The surface this nanobody covered was a patch of strands and loops on a DUF861 domain-containing protein from Pigmentiphaga aceris, with exposed leucines at one side and polar and charged side chains across the rest. Every structure and binding effect described here was computed, and none was measured.

The target sequence: MPVTVLSQTSTVALPEDGPLLASLTDPASRTGTLHIPLEGAGDNRTGVWECTPGRFARQLKNAELMHIVAGSCTFTPEGGEPHAISAGDTLFFPAHTRGMWEIHQTLRKVFVVFADIPEQ

The starting nanobody: QVQLQESGGGLVQAGGSLRLSCAASGSIFRTIFNGWYRQAPGKQRELVAVILTKMAAPADSVKGRFTISRDNAKNTVYLQMDSLRPEDTAVYYCNAQMWRRRPKQYWGQGTQVTVSS

Structure prediction before any mutation:
Amino acid sequence: MPVTVLSQTSTVALPEDGPLLASLTDPASRTGTLHIPLEGAGDNRTGVWECTPGRFARQLKNAELMHIVAGSCTFTPEGGEPHAISAGDTLFFPAHTRGMWEIHQTLRKVFVVFADIPEQ
Amino acid sequence: QVQLQESGGGLVQAGGSLRLSCAASGSIFRTIFNGWYRQAPGKQRELVAVILTKMAAPADSVKGRFTISRDNAKNTVYLQMDSLRPEDTAVYYCNAQMWRRRPKQYWGQGTQVTVSS
Repeated sequence: MPVTVLSQTSTVALPEDGPLLASLTDPASRTGTLHIPLEGAGDNRTGVWECTPGRFARQLKNAELMHIVAGSCTFTPEGGEPHAISAGDTLFFPAHTRGMWEIHQTLRKVFVVFADIPEQ
Repeated sequence: QVQLQESGGGLVQAGGSLRLSCAASGSIFRTIFNGWYRQAPGKQRELVAVILTKMAAPADSVKGRFTISRDNAKNTVYLQMDSLRPEDTAVYYCNAQMWRRRPKQYWGQGTQVTVSS
């Protein structure tokens, strides 16, 4: 199995996703995503994601590990305390985590989305 | 399956109020997120307000004027629209996101709101 190296993740160009429909702000947050297939990792997904300033509600279906390489945001889980987040932080979000994101400075993350365990 | 039906639209003078309702019918396990969106002719559909299980927020463009709420016993989501302006004229769509085995979004057919000067 080859070793995969994600080089220069803070600056690599990302395919644009466009404006986020769920944005509560004007202008809407815009996102970009580079999906990176991982040989030997099953259905787990990794990549680089970027989001411009704005505010939006989100639920993560799958558990996700994120390392923030640039920017800053506040995430407020529903029923919980706000978390200030900035470059250098690493976060783990359990499956079905939901809450409000507010992006203050264009946020860029490297992520791993953990696959669901199939029902037997 | 799940169907969403908007009602309460109509013609109203600027400065007036309307209350939109969105009733859900069919099988529903859990509605986690509800939203109201609107689309004016020639514009992209935009979020107006969102409600999670415990939090609600209006979009900045309608903050202080529109309030989203939900009555779980009636399986109905509301949008209270106050201080209406001609630029609020649009078709308003109800949205629901549900989670069972995979995420699913549901949309109503829309209700017209027309605000005259």

Numbering runs sequentially along each chain, without an antibody numbering scheme. In the starting model, the binder's framework covered target Leu21, Ala22 and Leu24, its CDR2 reached across to target Glu78, and its CDR1 and CDR3 met around target Gln59.

## Design 1: CDR2 and CDR3

We began with Thr53Lys/Ala57Val/Trp99Ser/Pro103Glu. In the binder's CDR2, Thr53 hydrogen-bonded to target Glu78, and Ala57 grazed target Leu24 and Met100. In CDR3, Trp99 lay against target Gln59 and Lys61, and Pro103 brushed that lysine. The predicted binding verdict was strongly unfavorable. No reliable pose emerged, so we could neither read new contacts nor assign blame.

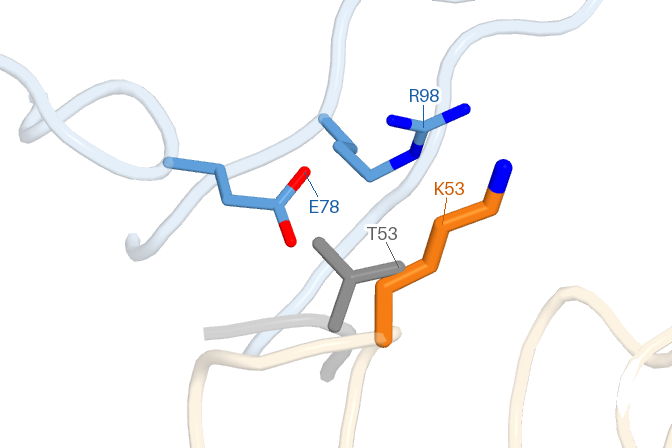
Thr53Lys beside target Glu78 and Arg98, with the old side chain gray, the new one orange and target residues blue. These views use one predicted model apiece and draw its polar contacts as dashes; the discussion ignores those that don't recur across predictions.

## Design 2: position 52

Leu52Thr changed a CDR2 leucine that rested on target Ala57, Glu78 and Gly99. This variant was predicted to be a much weaker binder than the best design so far, still the starting one. Again the complex could not be modelled with confidence. Threonine is shorter and more polar, so this early interface may have depended on leucine's packing.

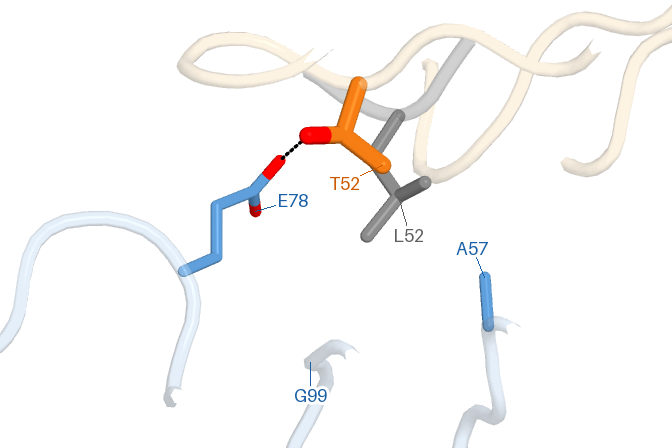
Leu52Thr with target Ala57, Glu78 and Gly99.

## Design 3: positions 31 and 97

Thr31Asp/Gln97Glu put acids in CDR1 and CDR3, where neither old residue had a steady target contact. The resulting binder was expected to bind more avidly than the best design so far, and both substitutions were kept. Asp31 formed a salt bridge with target Arg98, and Glu97 hydrogen-bonded to target Gln59, while binder Ile32 left that glutamine. Acids plausibly suited this basic, polar region, though we could not divide the credit.

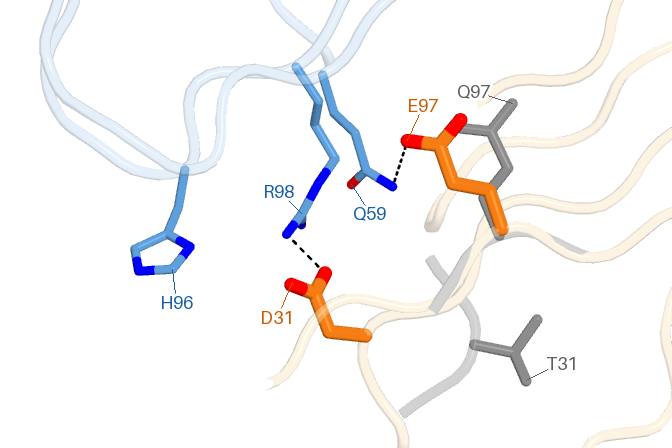
Thr31Asp/Gln97Glu near target Gln59, His96 and Arg98, with the old binder laid onto the new pose.

## Design 4: positions 31 and 52

Asp31Glu/Leu52Ile lengthened the acid paired with target Arg98 and reshaped the leucine on target Ala57, Glu78 and Gly99. When these entered the best design so far, predicted binding was greatly weakened. Glu31 traded the salt bridge for a hydrogen bond to target His96, and Ile52 packed only on target Arg98. Binder Phe33 and Thr53 also lost contacts, suggesting that even conservative substitutions could unsettle neighboring residues.

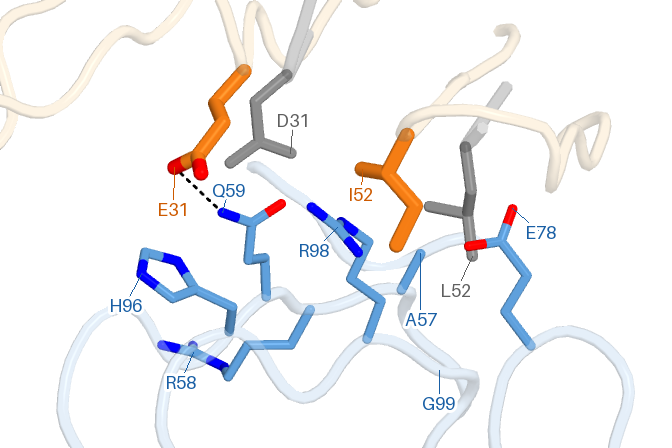
Asp31Glu/Leu52Ile with target Ala57, Glu78, His96, Arg98 and Gly99.

## Design 5: position 50

Val50Ala trimmed a CDR2 side chain that sat against target Leu24 and Ala57. Computed binding strength seemed lower than for the best design so far. The alanine hardly reached Leu24, and binder Glu97 lost its hydrogen bond to target Gln59. Valine's extra methyl groups probably filled a nonpolar space that alanine left open.

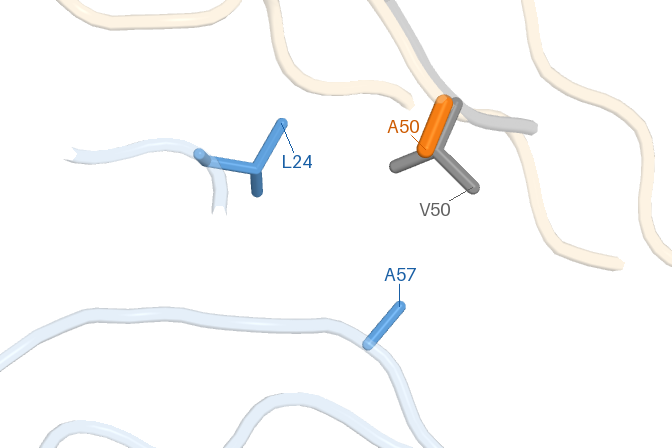
Val50Ala with target Leu24 and Ala57.

## Design 6: positions 31 and 99

Asp31Met/Trp99Tyr replaced the partner of target Arg98 and the tryptophan covering target Gln59, Leu60 and Lys61. With this pair, the complex was predicted to be less stable than with the best design so far. Met31 found no steady contact, Tyr99 offered only a hydrogen bond to target Gln59, and binder Phe33 came off the target's Ala57 to Gln59 strand. The lost charge, the lost packing or both could have been responsible.

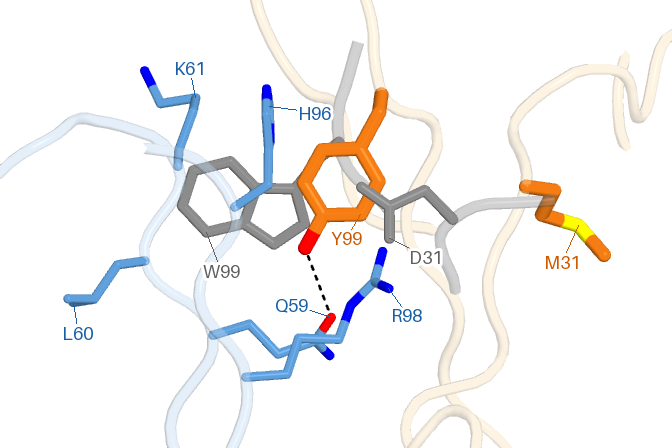
Asp31Met/Trp99Tyr with target Gln59, Leu60, Lys61 and Arg98.

## Design 7: position 33

Phe33Met exchanged a CDR1 ring that touched target Ala57, Arg58, Gln59 and Arg98. Here the computed verdict on binding was favorable, and this became the best design so far. Met33 itself packed only on target Ala57, and binder Asp31 lost its salt bridge. However, binder Ile32 and Glu97 gained backbone hydrogen bonds to target Arg98 and Gln59, respectively. A slimmer, flexible side chain may have let the loops settle closer.

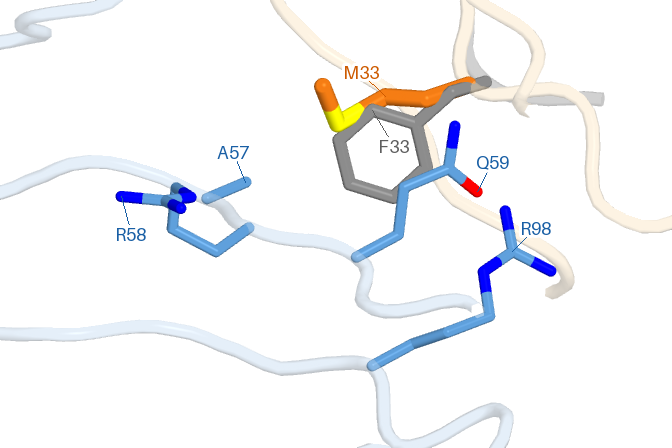
Phe33Met with target Ala57, Arg58, Gln59 and Arg98.

## Design 8: positions 50 and 59

Val50Leu/Ala59Gly altered two CDR2 residues lying on target Leu24, the valine also touching target Ala57. This variant was modelled as a far weaker binder than the best design so far. Leu50 additionally reached target Ala22, and other contacts appeared at target Leu21, but Gly59 nearly left Leu24 and binder Met33 lost target Ala57. Leucine may have crowded the interface, or glycine loosened the loop.

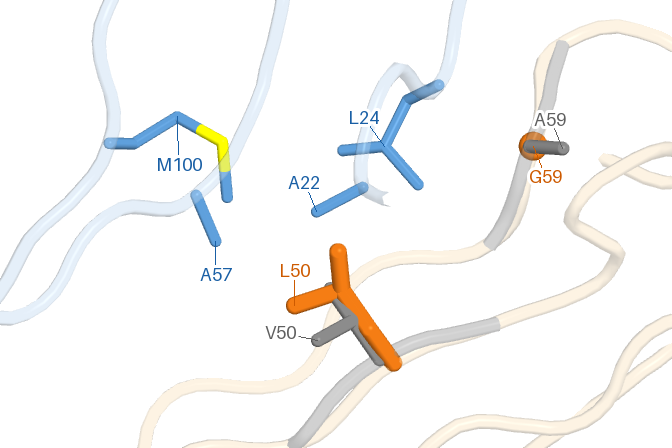
Val50Leu/Ala59Gly with target Ala22, Leu24 and Ala57.

## Design 9: positions 52 and 53

Leu52Gln/Thr53Asn placed amides in CDR2. The leucine had packed on target Glu78, Arg98 and Gly99, and the threonine had hydrogen-bonded to Glu78 and Arg98. This binder was expected to bind much less avidly than the best design so far. Gln52 retained only Arg98, and although Asn53 still bonded to Glu78, binder Met55 let go of it. The salt bridge from binder Asp31 returned, but apparently could not offset a disturbed CDR2.

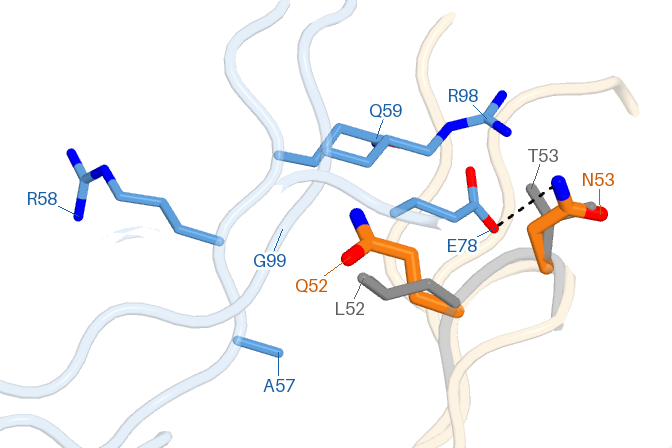
Leu52Gln/Thr53Asn with target Glu78, Arg98 and Gly99.

## Design 10: position 54

Lys54Val changed a CDR2 residue whose backbone hydrogen-bonded to target Glu78. Introducing it into the best design so far left predicted binding essentially unchanged, and it was not kept. Val54 preserved the bond and added packing on Glu78. The backbone probably mattered more here than the positive charge.

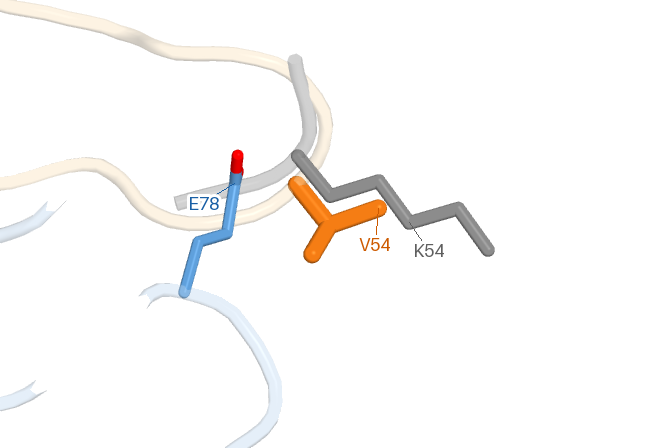
Lys54Val beside target Glu78.

## Design 11: position 58

Pro58Tyr replaced a CDR2 proline in faint contact with target Leu24 and Arg55. Modelled binding strength seemed level with the best design so far, so proline stayed. Tyr58 made a backbone hydrogen bond to target Arg55, but binder Ala59 and Asp60 lost their hold on target Leu24, and binder Lys63 approached the like-charged Arg55. Gains and losses may have cancelled.

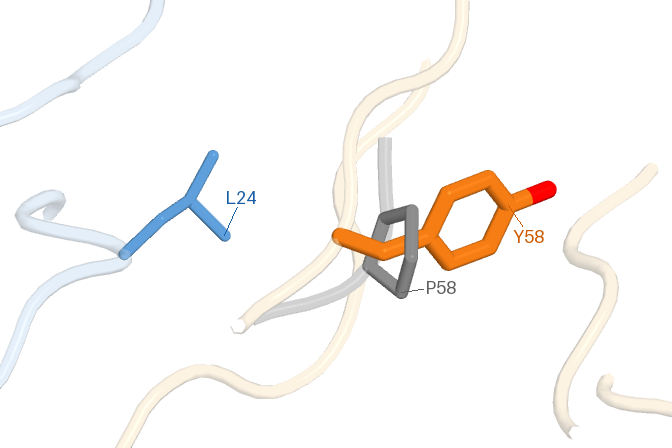
Pro58Tyr beside target Leu24.

## Design 12: CDR1 and CDR2

Next came Arg30Asn/Asp31His/Leu52Tyr/Met55His. Binder Arg30 had no steady contact, while Asp31 hydrogen-bonded to target Gln59 and His96. Binder Leu52 and Met55 both covered target Glu78 and Gly99, with the methionine extending to target Met100. With these substitutions, the predicted complex was far less stable than with the best design so far. No trustworthy pose was found, so poorly fitting rings in CDR2 remained only one possible explanation.

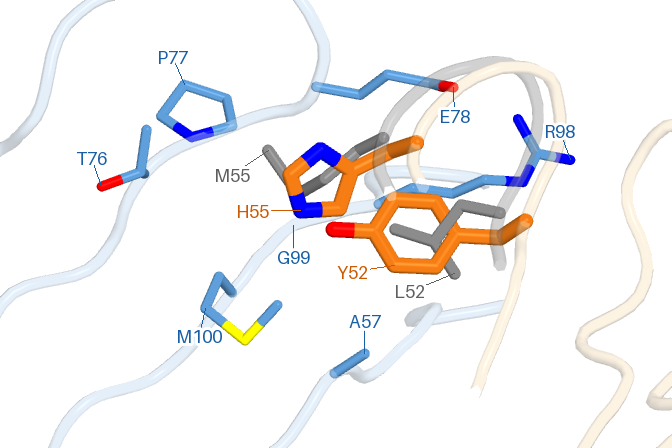
Leu52Tyr/Met55His with target Glu78, Arg98, Gly99 and Met100.

## Design 13: CDR1 and position 99

In Ile28Ser/Ile32Ala/Asn34Val/Trp99Ile, binder positions 28 and 34 had no steady contacts, Ile32 had a backbone hydrogen bond to target Arg98, and Trp99 leaned on target Lys61. The predicted binding verdict was favorable, and the whole set was carried forward. Ser28, Ala32 and Val34 made no lasting contacts, while Ile99 packed on target Gln59 and Lys61. Binder Asp31 took up a backbone bond to Arg98, and binder Met33 reached target Arg58 and Gln59. The loops perhaps fitted that strand better, though no substitution was tested alone.

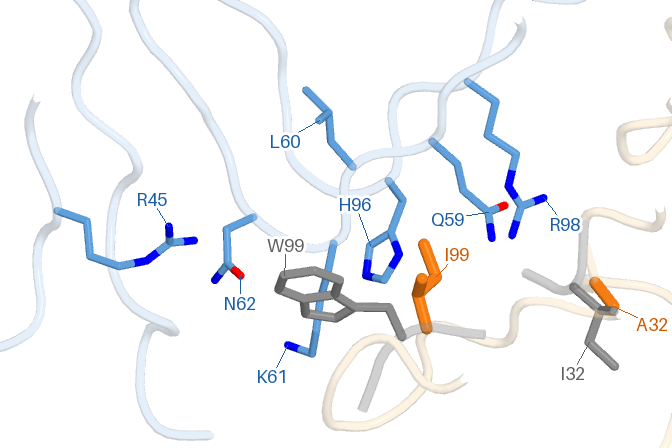
Ile32Ala/Trp99Ile with target Gln59, Lys61 and Arg98.

## Design 14: position 52

Leu52Thr returned in this newer background, where the leucine touched target Ala57, Glu78, Arg98 and Gly99. The variant was predicted to bind about as well as the best design so far, and was not kept. Thr52 hydrogen-bonded to Glu78 and packed on Arg98, while binder Thr53 and Met55 lost their hydrogen bonds to Glu78. Binder Arg100 newly engaged target His96. The remodelled CDR1 and CDR3 may have supported a substitution that the starting design could not accommodate.

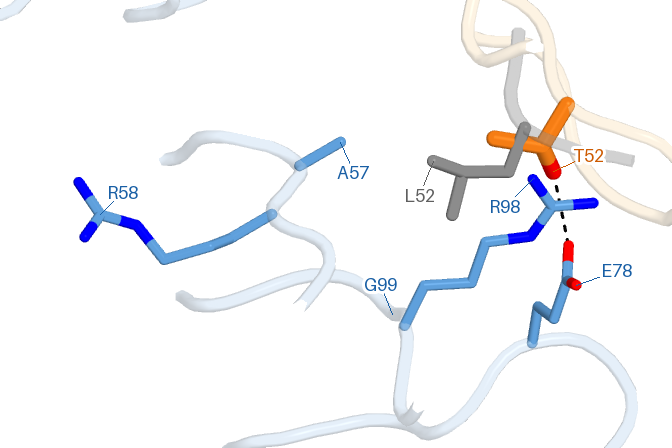
Leu52Thr with target Ala57, Glu78, Arg98 and Gly99.

## Design 15: position 54

Lys54His put a ring on the binder residue whose backbone bonded to target Glu78. This binder was expected to bind about as avidly as the best design so far, which stayed in place. His54 kept the same bond, again suggesting that the side chain mattered little.

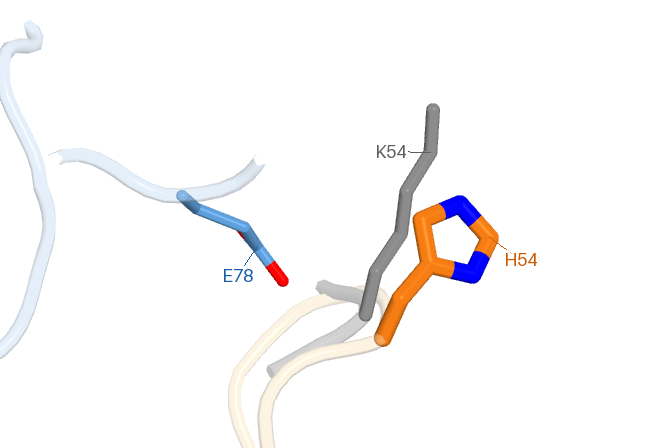
Lys54His beside target Glu78.

## Design 16: position 54

Lys54Val was then retried, with the binder's lysine still meeting target Glu78 through its backbone. When it was introduced into the best design so far, computed binding barely moved, and lysine was retained. As before, valine preserved the hydrogen bond and added packing that brought no evident benefit.

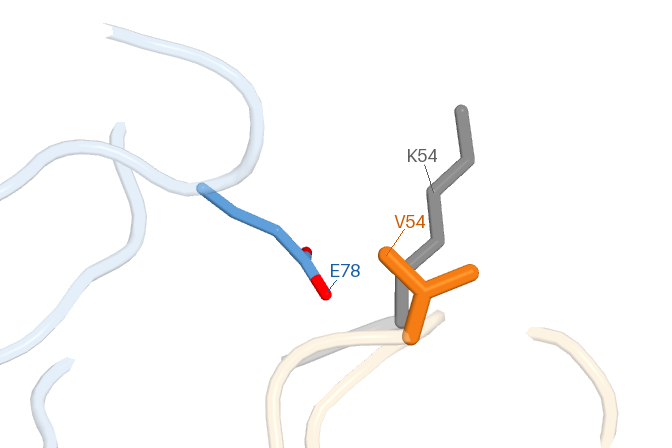
Lys54Val with target Glu78.

## Design 17: position 102

Arg102His changed a CDR3 arginine that only skimmed target Lys61. Predicted binding strength seemed on a par with the best design so far, so it was not adopted. His102 stayed just as marginal, and binder Met33 lost contact with target Arg58. The position was probably too peripheral for its charge to count.

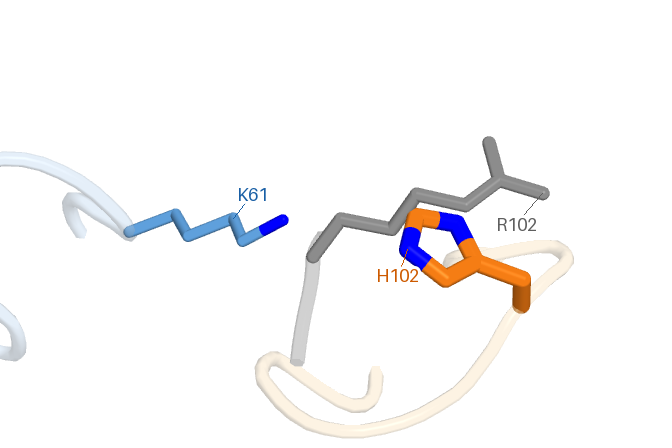
Arg102His near target Lys61, with the old binder laid onto the new pose.

The best design overall was therefore design 13, carrying Ile28Ser/Thr31Asp/Ile32Ala/Phe33Met/Asn34Val/Gln97Glu/Trp99Ile. Its interface was modelled with confidence, and it was predicted to bind far better than the starting nanobody.

Its sequence: QVQLQESGGGLVQAGGSLRLSCAASGSSFRDAMVGWYRQAPGKQRELVAVILTKMAAPADSVKGRFTISRDNAKNTVYLQMDSLRPEDTAVYYCNAEMIRRRPKQYWGQGTQVTVSS

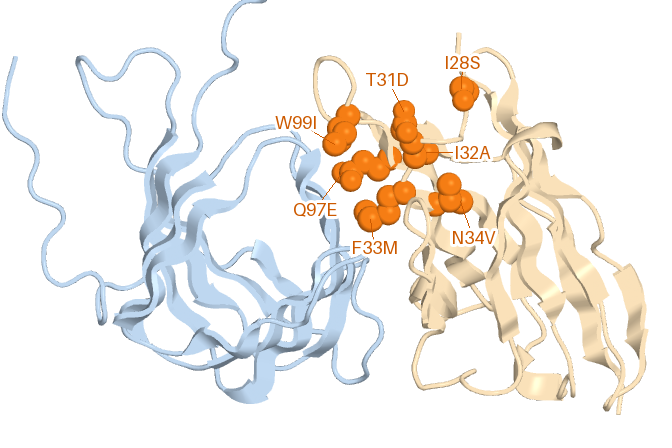
The whole final complex, with the target pale blue, the binder pale orange and side chains that differ from the start as orange spheres.

So what did this target want? Over target Leu21, Ala22 and Leu24, the predictions favored keeping the nonpolar cover of binder Tyr37, Leu47, Val50, Ala59 and Trp107, beside the salt bridge from binder Asp60 to target Arg55. Of these, only Val50 was varied alone, and shrinking it hurt.

Around target Glu78, they favored retaining binder Leu52, Thr53 and Met55 for packing and hydrogen bonds. Every multiple substitution involving those positions fared far worse, although threonine alone at 52 became tolerable in the improved background. Binder position 54 appeared to work through its backbone, accepting lysine, valine or histidine.

The predicted gains came around target Gln59, Lys61 and Arg98. There the models favored flexible methionine over phenylalanine at binder position 33 and, as parts of combined substitutions, aspartate at 31, glutamate at 97 and isoleucine at 99. They argued against remodelling several CDR2 contacts at once, and against chasing a salt bridge or extra packing at the expense of how the neighboring loops lay on the target.